# A nanobody against tRNA(Ile)-lysidine synthase

The surface that this nanobody covers on bacterial tRNA(Ile)-lysidine synthase is assembled from helices, strands and the loops between them. Much of it is nonpolar, made of leucine, valine, alanine, proline and aromatic side chains, with a few charged residues among them.

Target sequence: MQFGRFRVAARLARCQGPASVAEPALARDRLPATLTVRSWRPGDRIRPLGLGGTKTLQDVFTDAKVPRALRAELPVVEAAGEIAWVAGVCVSERFAARPREPAVVLSARLARGDGDSAEG

Starting nanobody: EVQLQASGGGLVQAGGSLRLSCAASRSISDALFMGWYRQAPGKQRELVASILSDGYTSYPDSVKGRFAISRDNAENTVYLQMNSLKPEDTAVYYCNTFRFGEGSFWGQGTQVTVSS

Co-folded model of the target and the binder:
């Protein structure tokens, strides 16, 4: 799926190891059939893995020192009205898979803008 | 884990030019964001140039047309070309990168002083 400058992808896997904000494993049986990808909005909240509470995305970005110019471009993945992943920044504990659980692994990468050759 | 080394600062007369360099200890080709910030005494750090991994650049109005950011992925170096310098450009200049999944990394500052 294309979102702005990003290509967002999902694959099925079993969760293999520690949680990653770059390629999170989300528990398959806690996800809805469809996920929404959007930009963050003021007032958005997430339950960060390992925190034991909620944070606004403004605080998440400030604490992670995300450049202000980048914030609106980052994909935010929403599951059933709740934020599951802020790409490269934060994973929701509500959806994070435990080891060996069947999972959907998400990734996001910048889409190539020109004729960059992938002859590999 | 990324080390950034900023250099190229110094004393220059108003109207002059200066080129800052920021060398990275790791490849910058996959860095999502590279930026130059400056901080004058008693002021907050402000962004003066940014470049994304796809080549998109951005500048605030105060330096637009005078400053140009570029990257050299082969040399793992980001540059800031500063032209038509003014005394109000006097500040410590810092380079910064944001790496997807790793967070933000800052270089040591380099002093730029523009004499009137």

Residues are numbered sequentially along each chain, without an antibody numbering scheme. All structures and effects on binding described here are computed rather than measured, and they may be mistaken.

In the starting model, the binder's CDR1 loop lies against target F6, P67, L70 and L110, while CDR2 meets target R5. CDR3 covers target K65, V66, P67 and L70, along with a patch of small residues: A22, A87, G88 and A108. Each candidate is made from, and compared with, the best design so far, called the reference.

## N to Y at position 96, F to W at position 100

Both mutations enlarge CDR3 side chains. Binder N96 only grazes target P67, whereas F100 rests on target A22, A87, G88 and A108.

The candidate scores below the reference and is set aside. It has no reliable modelled pose, so its contacts cannot be read. Crowding by either larger ring is a possible cause.

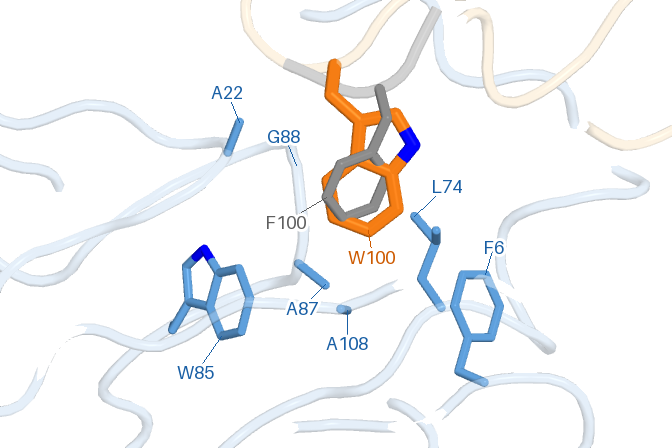
F to W at position 100 near target A22, W85, A87 and A108, with the old side chain in gray, the new one in orange and target residues in blue. Here and below, any dashes link polar atoms that lie close in one sampled model; a bond that most other predictions lack is treated as absent in the text.

## F to M at position 33, F to D at position 100

Two aromatic rings are replaced together: F33 in CDR1, which lies against target P67, and F100 in CDR3, on the target's alanine and glycine patch.

Predicted affinity falls, and neither mutation is kept. The binder's placement is uncertain. Burying aspartate on a nonpolar patch would probably be costly, but the methionine may contribute too.

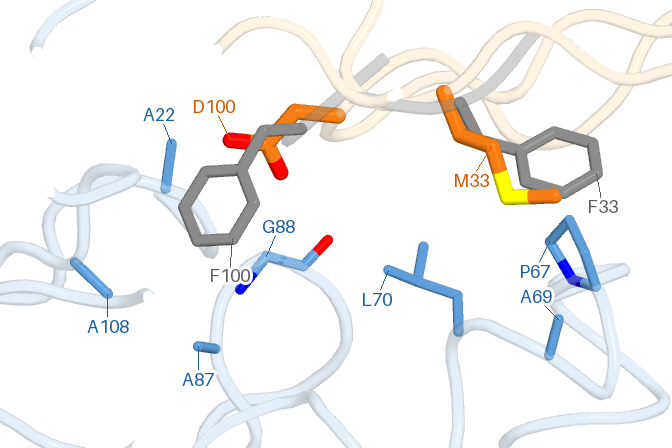
F to D at position 100 and F to M at position 33, with target A22, P67, L70 and A87.

## S to V at position 53

In CDR2, a serine that just reaches target L110 becomes a small, branched hydrophobic residue.

The candidate scores level with the reference, so serine stays. Valine does settle against target L110, but this added contact seems too modest to matter.

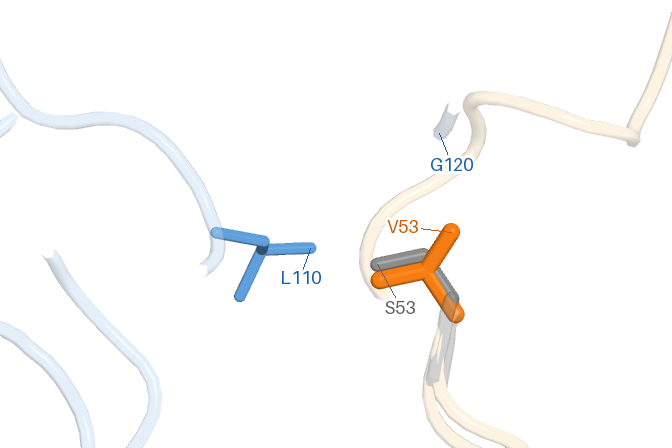
S to V at position 53 beside target L110.

## F to N at position 33

Here the binder's ring on target P67 is exchanged for a short polar amide, with no other mutation.

This nanobody is predicted to bind more weakly and is dropped. No dependable pose emerges. Aromatic faces often stack well on proline, and asparagine probably cannot replace that interaction.

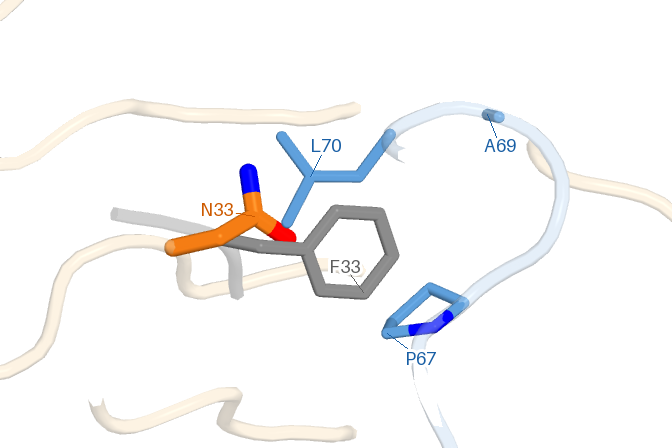
F to N at position 33, with target P67, A69 and L70.

## F to Y at position 98, F to L at position 100

Binder F98, which contacts target V66, P67 and L70, gains a hydroxyl. Binder F100, over the patch around target A87, becomes smaller and aliphatic.

The pair scores below the reference and is not retained. With the complex poorly defined, this candidate alone cannot show which mutation is responsible.

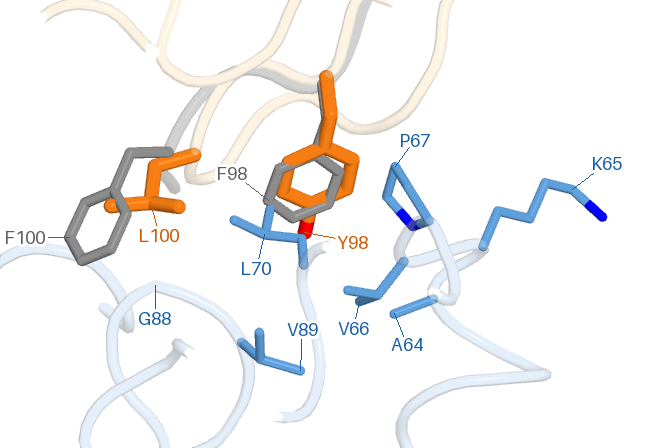
F to Y at position 98 and F to L at position 100, with target V66, P67, L70 and G88.

## L to G at position 32, S to T at position 53

Binder L32 nestles among target F6, L70 and L110, and glycine removes its side chain altogether. Threonine adds a methyl group where binder S53 skims target L110.

Predicted affinity falls, leaving the reference unchanged. There is no trustworthy pose, though lost hydrophobic contact and a more flexible CDR1 are plausible causes.

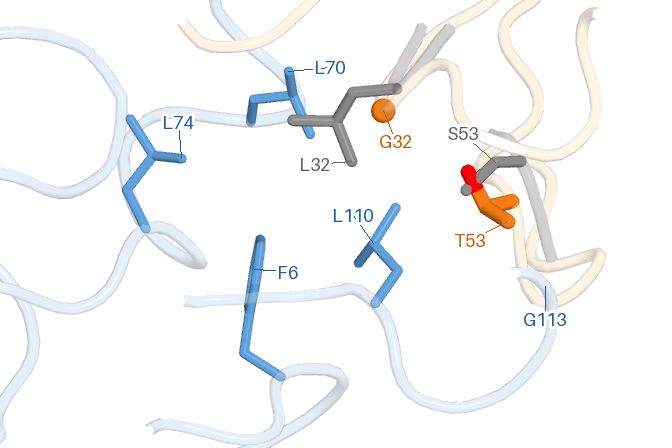
L to G at position 32 and S to T at position 53, near target F6, L70 and L110.

## L to Y at position 32

The same binder leucine, touching target F6, L70 and L110, now becomes a larger aromatic residue with a polar tip.

Binding is predicted to be weaker, so leucine remains. The model cannot place this candidate with confidence. Tyrosine may be too long or too rigid for the space that leucine fills.

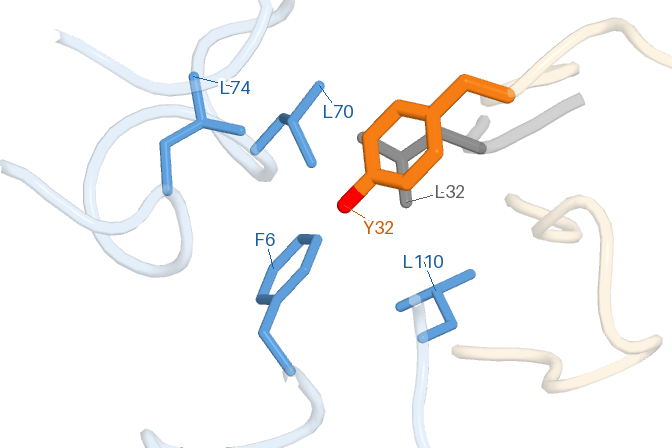
L to Y at position 32 among target F6, L70, L74 and L110.

## F to Y at position 98

This time the only change is a hydroxyl on the CDR3 ring that covers target V66, P67 and L70.

The candidate scores above the starting design and becomes the reference. Tyrosine keeps the same partners. Elsewhere, binder D54 now presses against target R5, and binder S104 loses its packing with target K65. The hydroxyl may subtly adjust the fit, but the contacts do not clearly explain the gain. The result also casts suspicion on leucine at position 100 in the earlier pair.

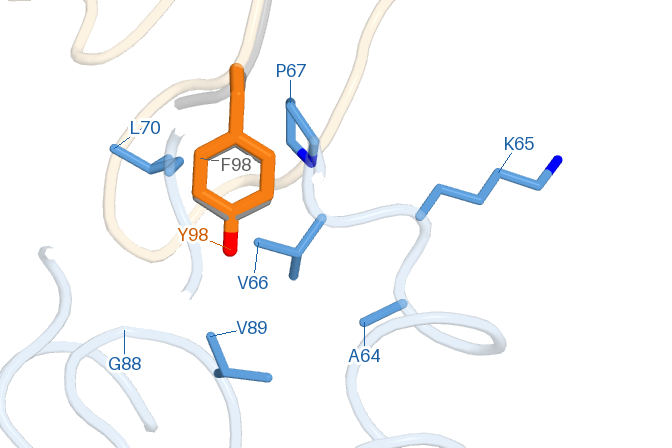
F to Y at position 98, with target K65, V66, P67 and L70.

## S to T at position 53

On the reference carrying Y98, threonine alone replaces the serine at the edge of target L110.

Predicted affinity is essentially unchanged, and the mutation is not adopted. Like valine, threonine makes fuller contact with target L110, apparently burying too little surface to help.

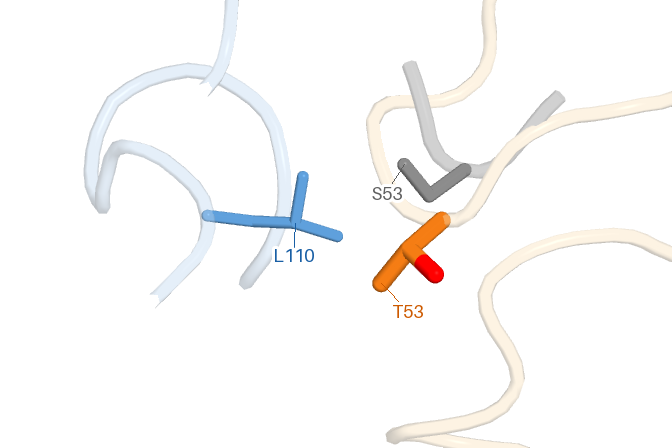
S to T at position 53 next to target L110.

## G to A at position 101, S to F at position 104

In the current reference, binder G101 lightly touches target V21, A22 and G88, and binder S104 forms a hydrogen bond with the backbone of target K65. Both mutations add bulk to CDR3.

The candidate scores far below the reference and is discarded, with no well-defined pose. Alanine might disturb a turn or a close approach that depends on glycine, or phenylalanine might fit poorly; the two effects cannot be separated.

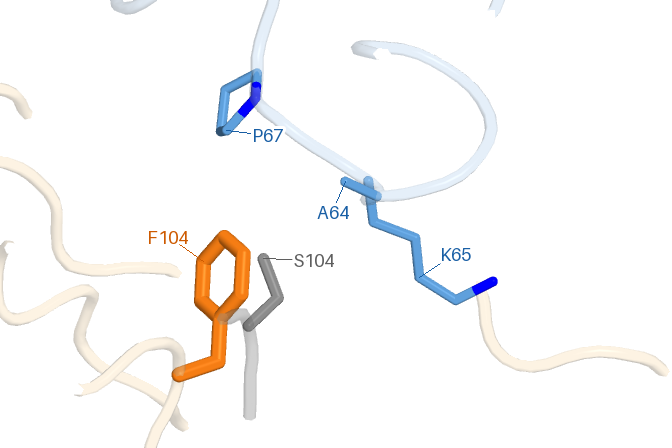
S to F at position 104, with target A64, K65 and P67.

## L to I at position 32, D to S at position 54

Isoleucine moves the branch point of the binder side chain lying on target F6, L70 and L110. Serine removes the charge with which binder D54 forms a salt bridge to target R5.

Predicted affinity falls sharply, and the reference stands. The bound geometry is unresolved, so altered shape, lost charge or both could be responsible.

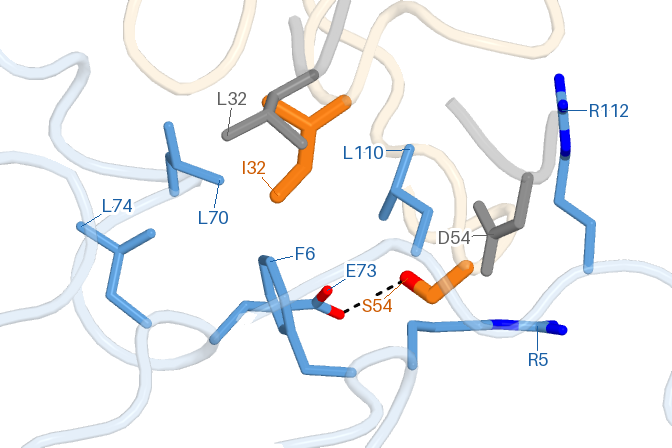
L to I at position 32 and D to S at position 54, with target R5, F6, L70 and L110.

## M to L at position 34, S to F at position 53

Binder M34 in CDR1 has no consistent contact with the target. Binder S53, with its glancing contact to target L110, gives way to a large aromatic ring.

This candidate is predicted to bind much more tightly, and both mutations pass into the new reference. F53 spreads across target R5, F6, L70, E73 and L110. Neighbouring binder L52 now meets target A69 and L70, although the salt bridge between binder D54 and target R5 is lost.

The ring probably covers nonpolar surface beyond the reach of valine or threonine. Binder L34 still makes no steady contact, but an indirect contribution cannot be excluded.

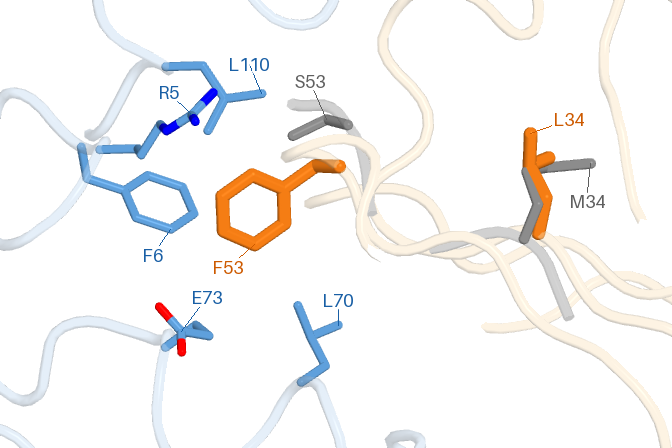
S to F at position 53 and M to L at position 34, with target R5, F6, L70, E73 and L110.

## S to L at position 104

Leucine replaces the CDR3 serine that is hydrogen-bonded to the backbone of target K65.

Predicted affinity rises, making this the reference. L104 lies against target K65, and contact with the lysine's hydrocarbon portion may outweigh the lost hydrogen bond. Meanwhile, binder L52 leaves target L70, and binder D54 comes near the similarly charged target E73.

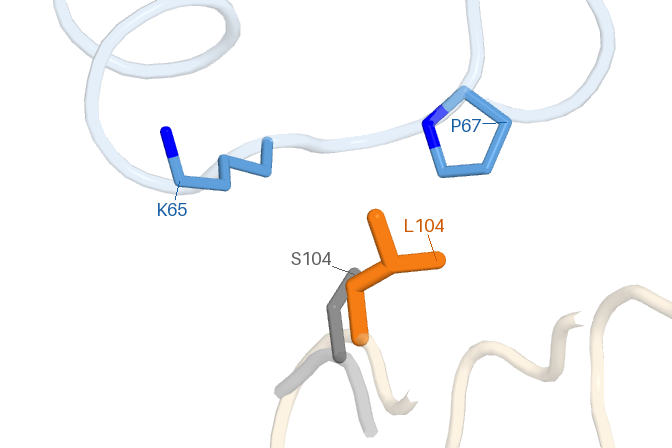
S to L at position 104 beside target K65 and P67.

## T to L at position 57

This mutation makes a CDR2 residue more hydrophobic. The original threonine has no persistent partner on the target.

The candidate scores about the same as the reference, which keeps threonine. Leucine finds no steady partner either, which likely explains the indifference, even though binder L52 regains contact with target L70.

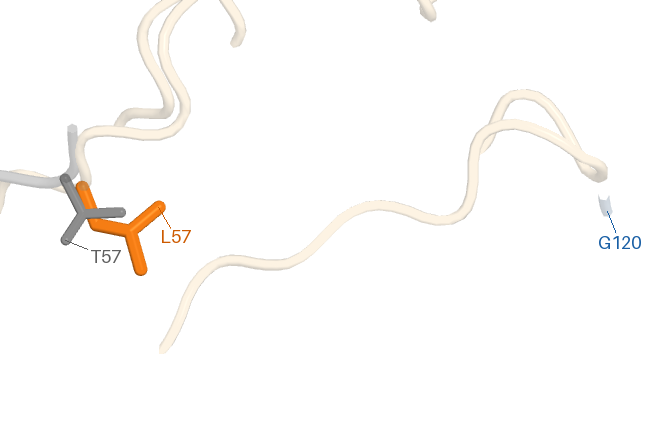
T to L at position 57, with target G120.

## F to D at position 53

A short acidic side chain takes the place of the binder ring spanning target R5, F6, L70, E73 and L110.

The nanobody is predicted to bind far more weakly, so phenylalanine stays. D53 still touches target R5 and L110, and both it and binder D54 form salt bridges with that arginine. However, its contacts with target F6, L70 and E73 are gone, as is that of binder L52 with target A69. Charge pairing appears to be a poor substitute for broad nonpolar coverage here.

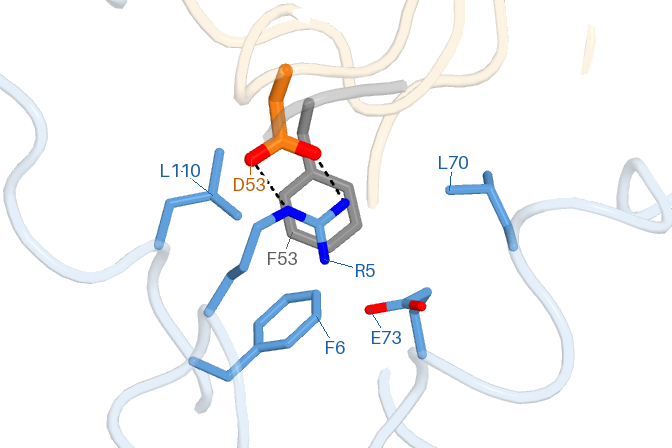
F to D at position 53 among target R5, F6, L70, E73 and L110.

## L to F at position 52, Y to S at position 98

Binder L52, against target A69, grows into an aromatic residue. Binder Y98, over target V66, P67 and L70, shrinks to a small polar one.

Predicted affinity falls steeply, and both mutations are rejected. No reliable pose is available. Removing the tyrosine ring probably uncovers a useful hydrophobic surface, though crowding at position 52 is also possible.

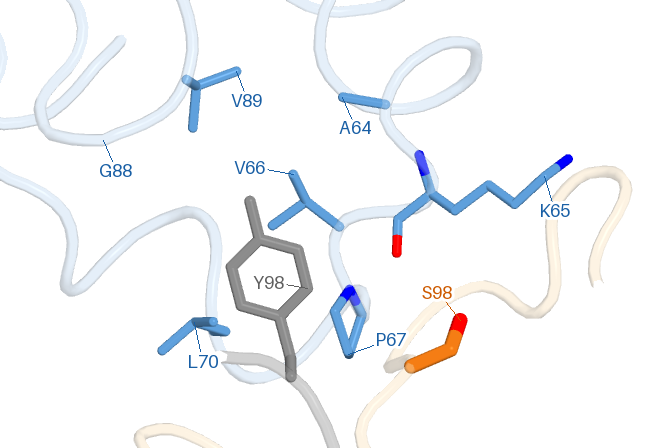
Y to S at position 98, laid onto the reference pose, with target V66, P67 and L70.

## F to L at position 53, L to R at position 104

Leucine replaces the CDR2 ring that touches target R5, F6, L70, E73 and L110. Arginine replaces the CDR3 leucine resting on target K65.

The result scores far below the reference and is not carried forward. L53 retains only target L110. R104 contacts target K65 and P67 and hydrogen-bonds to the lysine's backbone. Binder D54 recovers its salt bridge to target R5, while binder L52 and F100 lose target A69 and W85, respectively.

Reduced coverage at position 53 would fit the other variants there, but placing a positive charge beside lysine may also carry a cost.

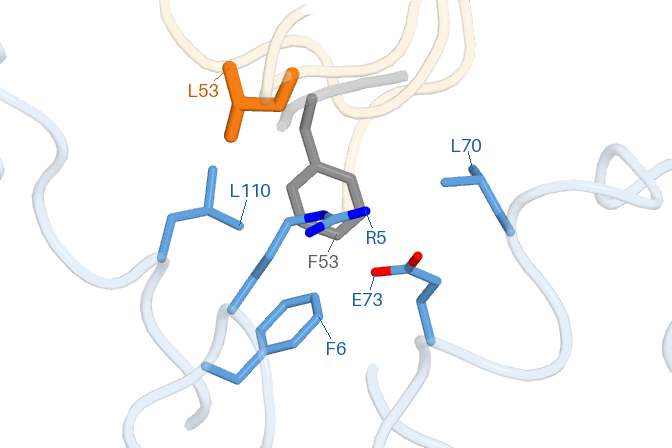
F to L at position 53, with target R5, F6, L70, E73 and L110.

## F to L at position 100

In the reference, binder F100 reaches target F6 and W85 as well as A22, A87, G88 and A108. Leucine is now introduced on its own.

Predicted affinity falls by a wide margin, and phenylalanine is retained. L100 holds target A87, G88 and A108 but loses F6, A22 and W85. Hydrophobicity alone seems insufficient without the reach and flat face of the ring.

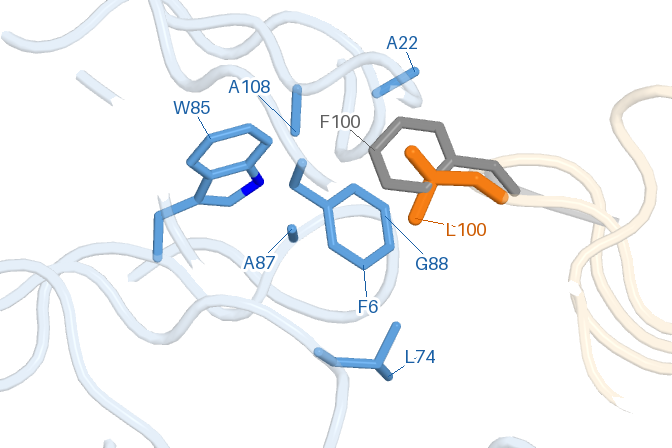
F to L at position 100, with target F6, A22, W85, A87, G88 and A108.

## The resulting design

The best design carries M to L at position 34, S to F at position 53, F to Y at position 98 and S to L at position 104. It scores far above the starting nanobody, and its interface is modelled with confidence.

Final nanobody: EVQLQASGGGLVQAGGSLRLSCAASRSISDALFLGWYRQAPGKQRELVASILFDGYTSYPDSVKGRFAISRDNAENTVYLQMNSLKPEDTAVYYCNTYRFGEGLFWGQGTQVTVSS

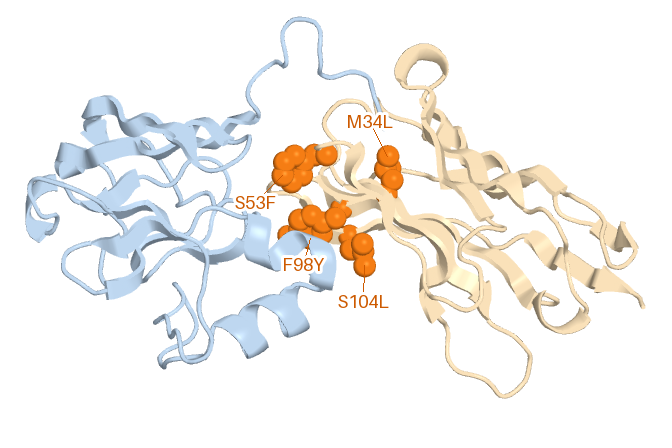
The whole final complex, with the target in pale blue, the binder in pale orange and side chains that differ from the start as orange spheres.

## What this target wants from a binder

The predictions favor aromatic rings spread over the target's nonpolar surface. Binder F53 covers the region around target F6, L70 and L110, binder Y98 covers target V66, P67 and L70, and binder F100 links the alanine and glycine patch to target F6 and W85. In support, they favor phenylalanine at position 33 against target P67, leucine at position 32 among target F6, L70 and L110, and leucine at position 104 along target K65.

The clearest changes to avoid are those that trade a ring at position 33, 53 or 100 for a smaller or polar side chain, even when new salt bridges appear. Extra bulk must also suit its site: tyrosine at position 32 lowers predicted affinity, while small additions at position 53 and leucine at position 57 leave it unchanged. Mutations at positions 52, 54, 96 and 101 appear only in unfavorable pairs, so the case for keeping those residues is less certain.